User: An isoleucine in a loop, set between a helix and a strand, marks a site on the anti-CBASS protein Acb1 from Risingsunvirus risingsun.

The target sequence is: MGLGYIDVKLDSKQEDDLIRDLTTLGIKALPKGKYHCTVIYDKREELDKPLCDIDPEQVFEAHVVEVKPLGDALVFTMTSKDIYDEFRRLQEAGYQHSFPELLVHMSICYDFSAYDKLKVEQFMGRWIGRNIQFSRESLQPVKY

The starting nanobody is: EVQLVESGGGLVQAGGSLRLSCVASGINFSEEAFAWYRQPPGNERDWVATIYKSFLGYADSVKGRFTVSRDNAKNTLYLQMNSLEPEDTATYYCWDIRRFIWGQGTLVTVSS

Folding the sequences together gives this model.
Amino acid sequence: MGLGYIDVKLDSKQEDDLIRDLTTLGIKALPKGKYHCTVIYDKREELDKPLCDIDPEQVFEAHVVEVKPLGDALVFTMTSKDIYDEFRRLQEAGYQHSFPELLVHMSICYDFSAYDKLKVEQFMGRWIGRNIQFSRESLQPVKY
Amino acid sequence: EVQLVESGGGLVQAGGSLRLSCVASGINFSEEAFAWYRQPPGNERDWVATIYKSFLGYADSVKGRFTVSRDNAKNTLYLQMNSLEPEDTATYYCWDIRRFIWGQGTLVTVSS
């Protein structure tokens, strides 16, 4: 497996708030520690070492724009100058994103079609437009 | 050409109230999601409130004191701010979330 997956993790306190909001509405949240946003996904199997340094202390701000389906997940789509700048820095270091564009998003829950539409919309109202923060950037192997 | 214009800021004593307005032009106002943000002096913009359809969200620091509402006939978003504290001093911005359009801001100063 190649070493080409870089993500950032949702701020721990905001993650607690997110899990609480979902659980209060009867929506199954991901486990604590699983909320994250992909910065780059490079599926090349020949990547065997880091192409540049990353800083786990760096903070990346994002704004929640939309809550929508992506596959069988419900996701936040977000805007983030910070995440896009890091994506470009990683590309300049030699990483090649395996999709045409970076979609800045975070999976919120799965199997969302099983949930009451009104509760999902109530959740949307609490989070759309908020600023959220990511850190603890990490480089991981791509899994197939 | 979508444009957002905030107004209603000013100087107010602690414990007082202000009502901010944000007039939108060039959009179908009734289906849009809007947010209020504030930027205290020397700090970054922080989320204050969101209105999305009939749903409302508030930052913990303003919950129970601030109310967001809208008048679709006037294409106007409101922020009613009650029980103001010096910590509420900031430039307040409205934001059309989907179009990424910010207003110019209106300054609120809360004195003790």

How should I read the trials?

Reply: All structures and outcomes here are computed predictions, so real binding may differ. Each trial is compared with the reference, the best design so far. Substitutions are always in the binder, and numbering runs sequentially along each chain, without an antibody scheme.

User: What does p.Tyr52Leu do in CDR2?

Reply: Tyr52 has no assignable partners, since the starting nanobody cannot be placed reliably. The variant is less likely to bind, by the model. It too lacks a dependable pose, so contacts offer no explanation.

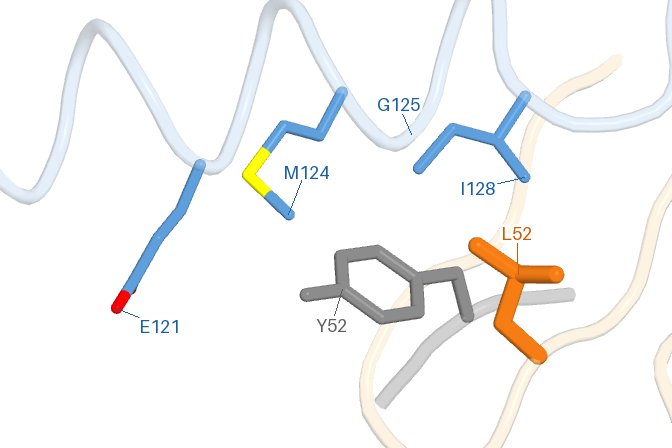
The p.Tyr52Leu site, with the old side chain gray, the new one orange, and target Glu121, Met124, Gly125 and Ile128 blue. Throughout, dashed lines are the polar contacts of just the one model drawn; the text counts only contacts that most of the models share.

User: And p.Ile97Val in CDR3?

Reply: Ile97 likewise has no known partners. By the model, this design is far more likely to bind, and it becomes the reference. Val97 rests against target Val65, Ile128 and Gly129, suggesting a hydrophobic patch with little room for isoleucine's extra carbon.

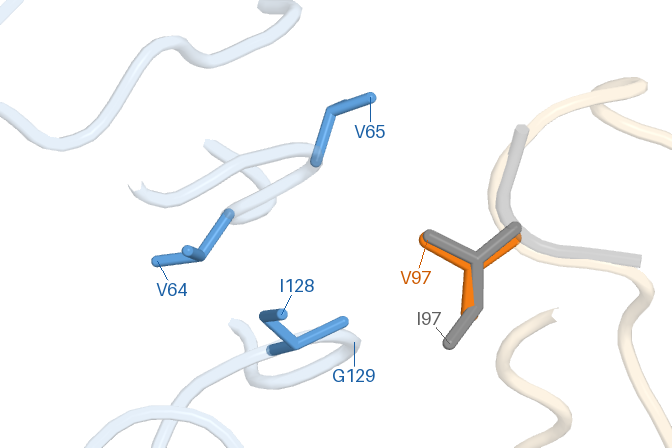
The p.Ile97Val site with target Val64, Val65, Ile128 and Gly129.

User: What about p.Leu56Thr in CDR2?

Reply: Leu56 only grazes target Gly125. The model rates binding more likely, so threonine is kept. Thr56 also just grazes Gly125, but binder Gly57 gains a backbone-to-backbone hydrogen bond there, while binder Tyr52 loses its packing on that glycine. Binder Thr50 now meets target Ile128. The benefit may come from the loop settling differently.

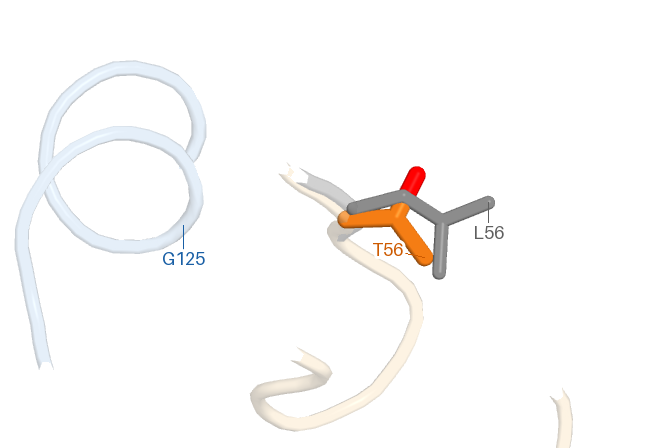
The p.Leu56Thr site beside target Gly125.

User: How does p.Val97Thr fare?

Reply: Val97 lies against target Val65 and Gly129. Binding becomes far less likely, by the model, and no reliable pose remains. Threonine has nearly valine's shape, so its polar hydroxyl probably suits this patch poorly.

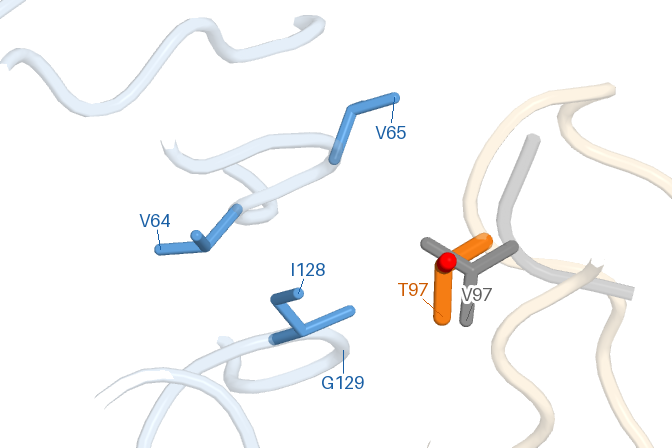
The p.Val97Thr site with target Val64, Val65, Ile128 and Gly129.

User: And p.Phe55Ala in CDR2?

Reply: Phe55 leans on Glu121 and Gln122 in the target helix. The alanine variant is less likely to bind, by the model. Ala55 reaches only Glu121, and although binder Val97 gains target Ile128, framework Asp46 and Trp47 lose their hydrogen bonds to target Asn131. The ring may steady the wider interface.

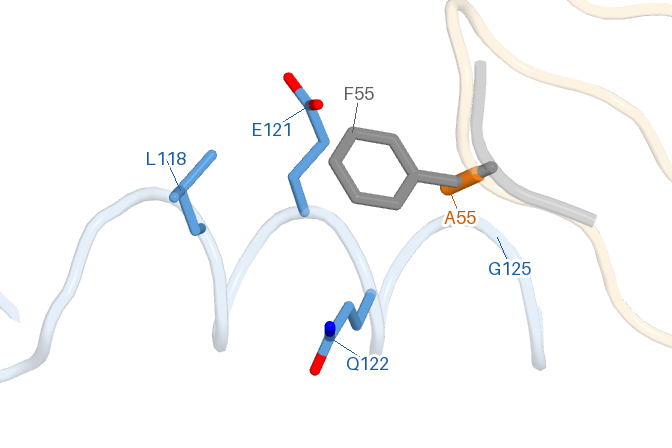
The p.Phe55Ala site with target Leu118, Glu121, Gln122 and Gly125.

User: What happens with p.Tyr52Gly?

Reply: Tyr52 covers target Met124 and Ile128. The model finds the variant far less likely to bind. Gly52 holds no lasting contact and the nanobody shifts, losing those same Asn131 bonds and the packing of framework Tyr37 on target Gly129. The ring at 52 probably anchors CDR2 on hydrophobic side chains.

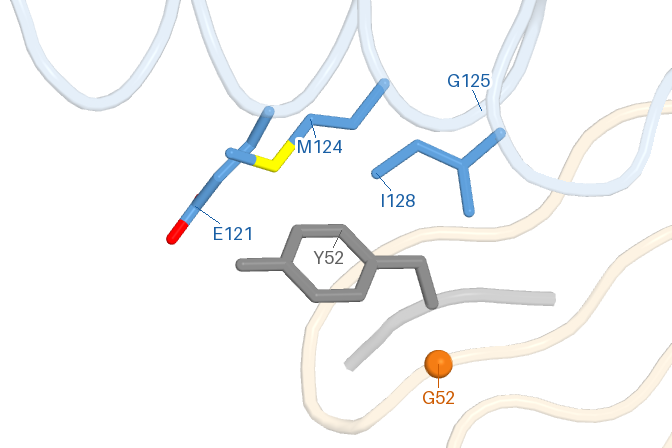
The p.Tyr52Gly site with target Glu121, Met124, Gly125 and Ile128.

User: And p.Tyr52Arg?

Reply: This replaces the same ring over target Met124 and Ile128. Predicted binding is far less likely, with no trustworthy pose. Size alone seems insufficient, as a flexible, charged chain is a poor stand-in for an aromatic face.

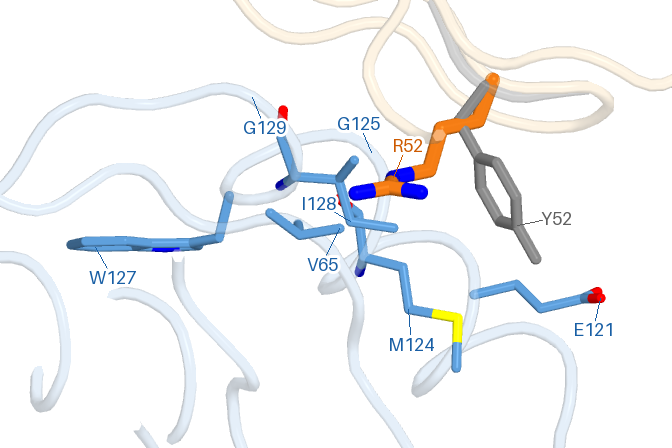
The p.Tyr52Arg variant laid onto the reference pose, near target Met124, Gly125, Trp127 and Ile128.

User: What about p.Ala33Pro with p.Phe100Lys?

Reply: Ala33 in CDR1 brushes target Ile128, and Phe100 in CDR3 sits on target Val65 and Thr79. The pair makes binding more likely, by the model, and both carry forward. Pro33 packs against Ile128, while Lys100 keeps the phenylalanine's partners. Proline may fill a gap, though neither substitution is tested alone.

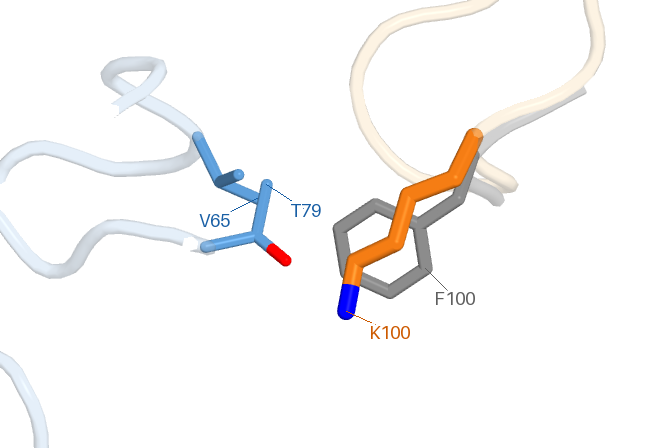
The p.Phe100Lys site with target Val65 and Thr79.

User: How about p.Ala35Arg, p.Thr50Arg, p.Tyr52Arg and p.Phe55Ile together?

Reply: Ala35 skims target Gly129, and Thr50 hydrogen-bonds to the target's Ile128 backbone. Tyr52 covers target Met124, Gly125 and Ile128, and Phe55 meets target Glu121 and Gln122. By the model, this design is far less likely to bind, and its placement is uncertain. Three arginines may crowd the interface, though p.Tyr52Arg alone already costs an earlier reference its pose.

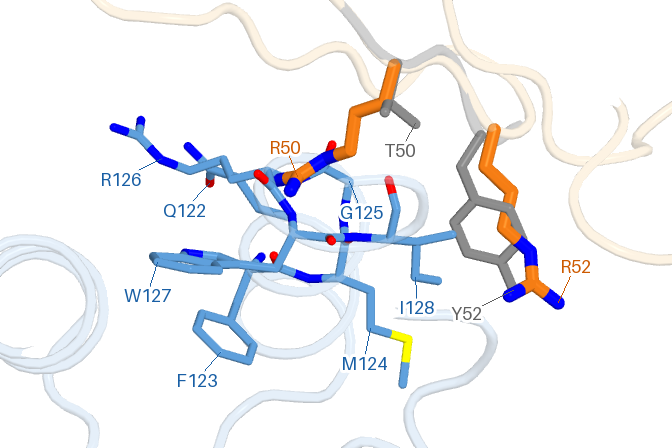
Substitutions p.Tyr52Arg and p.Thr50Arg laid onto the reference pose, with target Gln122 through Ile128.

User: And p.Thr50Val with p.Phe55Tyr?

Reply: Thr50 bonds to the target's Ile128 backbone, and Phe55 rests on target Glu121 and Gln122. Binding is far less likely in the model. Val50 touches Ile128 but has no hydroxyl for that bond, Tyr55 additionally reaches target Gly125, and binder Tyr37 leaves target Gly129. The missing bond is a plausible cause, but the two effects cannot be separated.

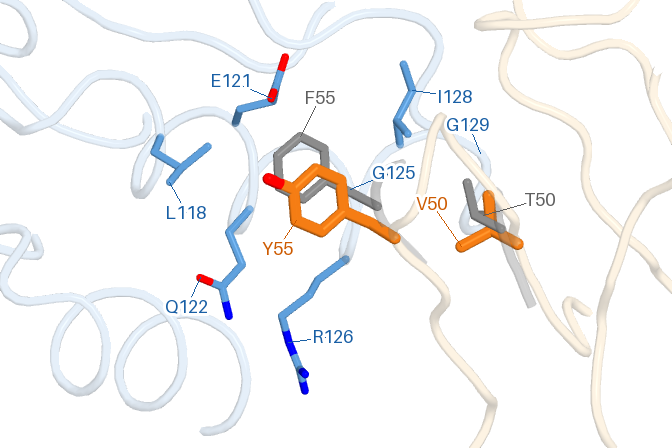
The p.Phe55Tyr and p.Thr50Val sites near target Glu121, Gln122, Gly125 and Ile128.

User: What does p.Lys100Asp do?

Reply: Lys100 lies along target Val65 and Thr79. The variant is about as likely to bind, by the model, so the reference stays. Asp100 makes no persistent contact, suggesting that the lysine's packing is dispensable.

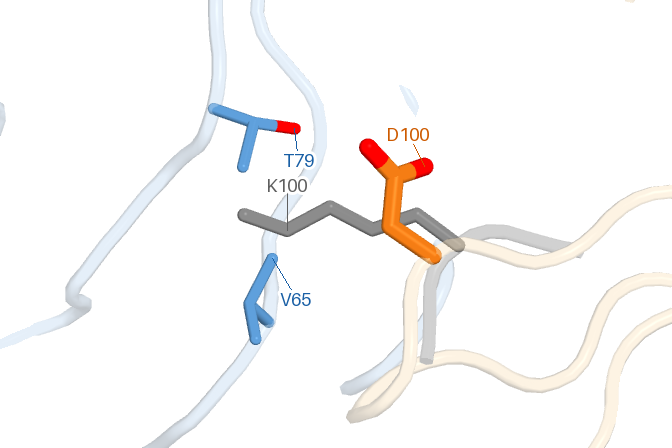
The p.Lys100Asp site with target Val65 and Thr79.

User: And p.Trp95Asn with p.Arg98Phe in CDR3?

Reply: Trp95 presses on target His63 and Gly129, while Arg98 hardly reaches target Val65. The model makes this design far less likely to bind and cannot place it reliably. Losing tryptophan's broad ring over the target strands may be responsible, though that change is not isolated.

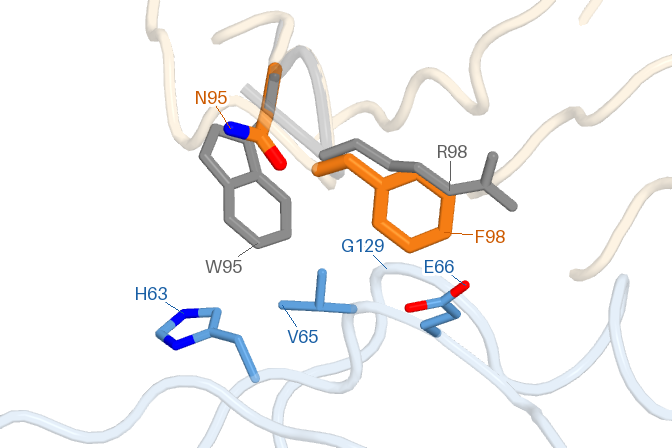
Substitutions p.Arg98Phe and p.Trp95Asn laid onto the reference pose, with target His63, Val65, Glu66 and Gly129.

User: What if p.Arg98Phe comes with p.Lys100Ser?

Reply: Arg98 grazes target Val65, and Lys100 contacts target Val65 and Thr79. Binding is again far less likely, by the model. Phe98 settles on target Val65 and Glu66, Ser100 has no stable partner, and binder Asp46 loses its bond to target Asn131. Binder Asp60 also leaves the like charge of target Asp17. Since position 100 tolerates aspartate, Phe98 is the likelier culprit, but this is unproven.

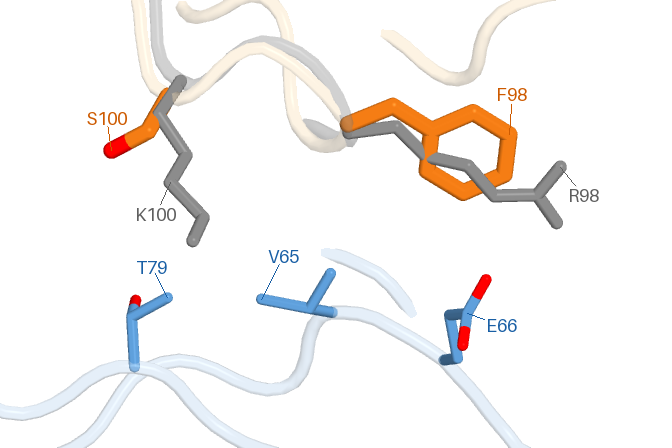
The p.Arg98Phe and p.Lys100Ser sites with target Val65, Glu66 and Thr79.

User: What about p.Glu31Lys, p.Glu32Ser, p.Ser54Thr and p.Lys100Asp?

Reply: Glu31 and Glu32 in CDR1 and Ser54 in CDR2 have no lasting partners, while Lys100 touches target Val65 and Thr79. This combination is more likely to bind, by the model, and becomes the reference. None of the new residues holds a target contact, so contacts do not explain the gain.

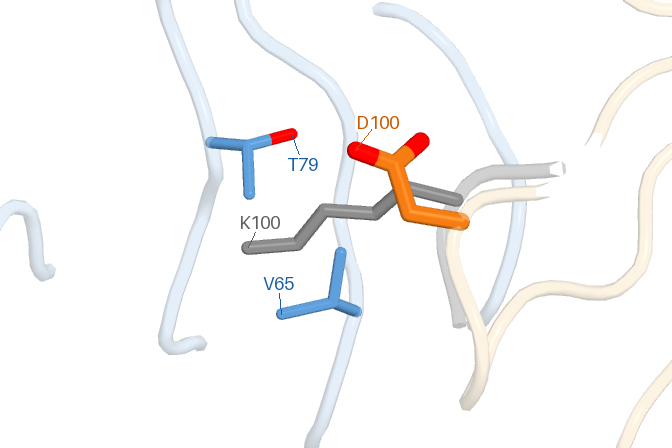
The p.Lys100Asp site beside target Val65 and Thr79.

User: And p.Tyr52Asn with p.Gly57Ser?

Reply: Tyr52 spans target Met124, Gly125 and Ile128, and Gly57 shares a backbone hydrogen bond with that Gly125. The model judges binding far less likely and gives no dependable pose. This fits the other losses of Tyr52, though serine may contribute.

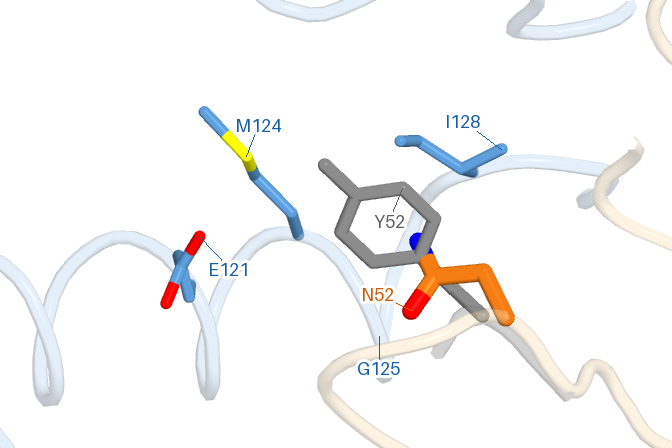
Substitution p.Tyr52Asn laid onto the reference pose, with target Glu121, Met124, Gly125 and Ile128.

User: How does p.Gly57His fare alone?

Reply: Gly57 bonds to the backbone of target Gly125. With histidine, the design is less likely to bind, by the model. His57 trades that bond for packing on target Gly125 and Arg126. Binder Phe55 and Trp102 gain target Gly125 and His63 respectively, and binder Asp60 leaves target Asp17, but binder Trp47 loses its bond to target Asn131. Glycine probably permits a close backbone approach that extra packing cannot replace.

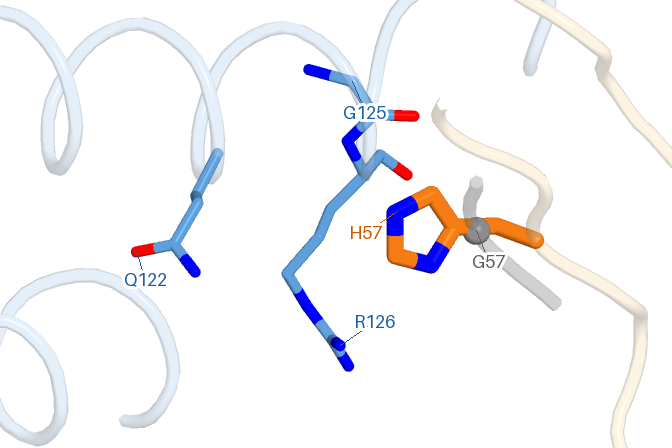
The p.Gly57His site with target Gln122, Gly125 and Arg126.

User: What of p.Pro33Phe, p.Thr50Ser, p.Tyr52Leu and p.Phe55Tyr?

Reply: Pro33, Thr50 and Tyr52 all engage target Ile128. Tyr52 also covers target Met124 and Gly125, and Phe55 meets target Glu121 and Gln122. Predicted binding is far less likely, and no pose is convincing. Reshaping three of Ile128's partners may spoil the fit, but no single substitution can be blamed.

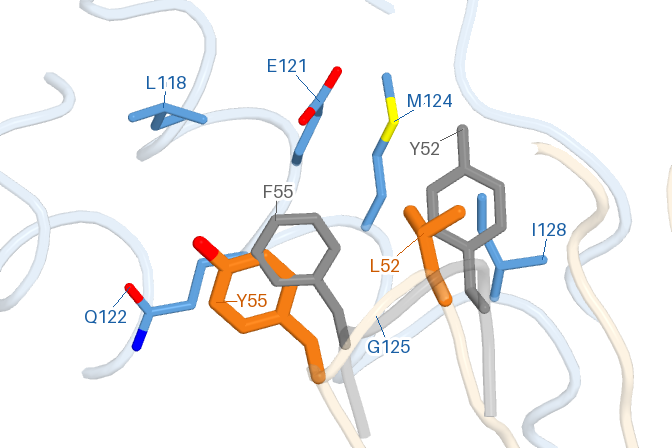
The p.Tyr52Leu and p.Phe55Tyr sites near target Glu121, Gln122, Met124 and Ile128.

User: And p.Ala35Asn, p.Tyr52Ile, p.Phe55His and p.Val97Phe?

Reply: Ala35 brushes target Gly129, Tyr52 and Phe55 cover the target helix and Ile128 between them, and Val97 sits on target Val65. By the model, this variant is far less likely to bind, with no reliable placement. Losing Tyr52 and enlarging position 97 are both plausible causes.

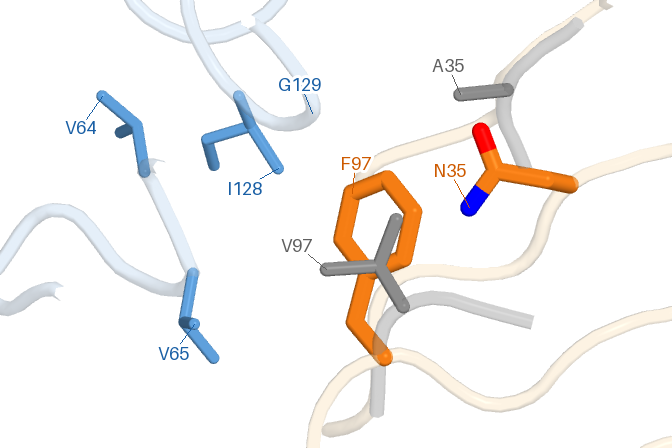
The p.Val97Phe and p.Ala35Asn sites with target Val64, Val65, Ile128 and Gly129.

User: Which design comes out best overall?

Reply: It carries p.Glu31Lys, p.Glu32Ser, p.Ala33Pro, p.Ser54Thr, p.Leu56Thr, p.Ile97Val and p.Phe100Asp. By the model, it is far more likely to bind than the start, and its interface is confidently predicted.

Its sequence is: EVQLVESGGGLVQAGGSLRLSCVASGINFSKSPFAWYRQPPGNERDWVATIYKTFTGYADSVKGRFTVSRDNAKNTLYLQMNSLEPEDTATYYCWDVRRDIWGQGTLVTVSS

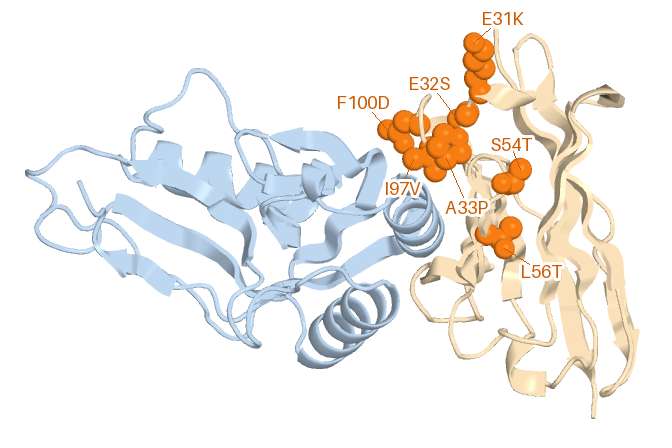
The whole final complex, with the target pale blue, the binder pale orange and side chains that differ from the start as orange spheres.

User: What does this target want from a binder?

Reply: Along the target's helix and loop, the predictions favor binder Tyr52 over Met124 and Ile128, Phe55 against Glu121 and Gln122, and Gly57 bonded to the Gly125 backbone. Binder Lys53 adds a salt bridge to target Glu121. Pro33 and the Thr50 hydroxyl appear to suit target Ile128, though that evidence comes from combined substitutions.

On the target's strands, they favor a compact, nonpolar binder Val97 against Val65, and probably the broad ring of Trp95 over His63, Val65 and Gly129. Framework Tyr37, Asp46 and Trp47 supply hydrogen bonds to target Asn131, while binder position 100 accepts either charge.

The predictions argue against replacing Tyr52, trimming Phe55, putting bulk at 57, or making 97 larger or polar. They also disfavor added packing that comes at the cost of the interface's hydrogen bonds.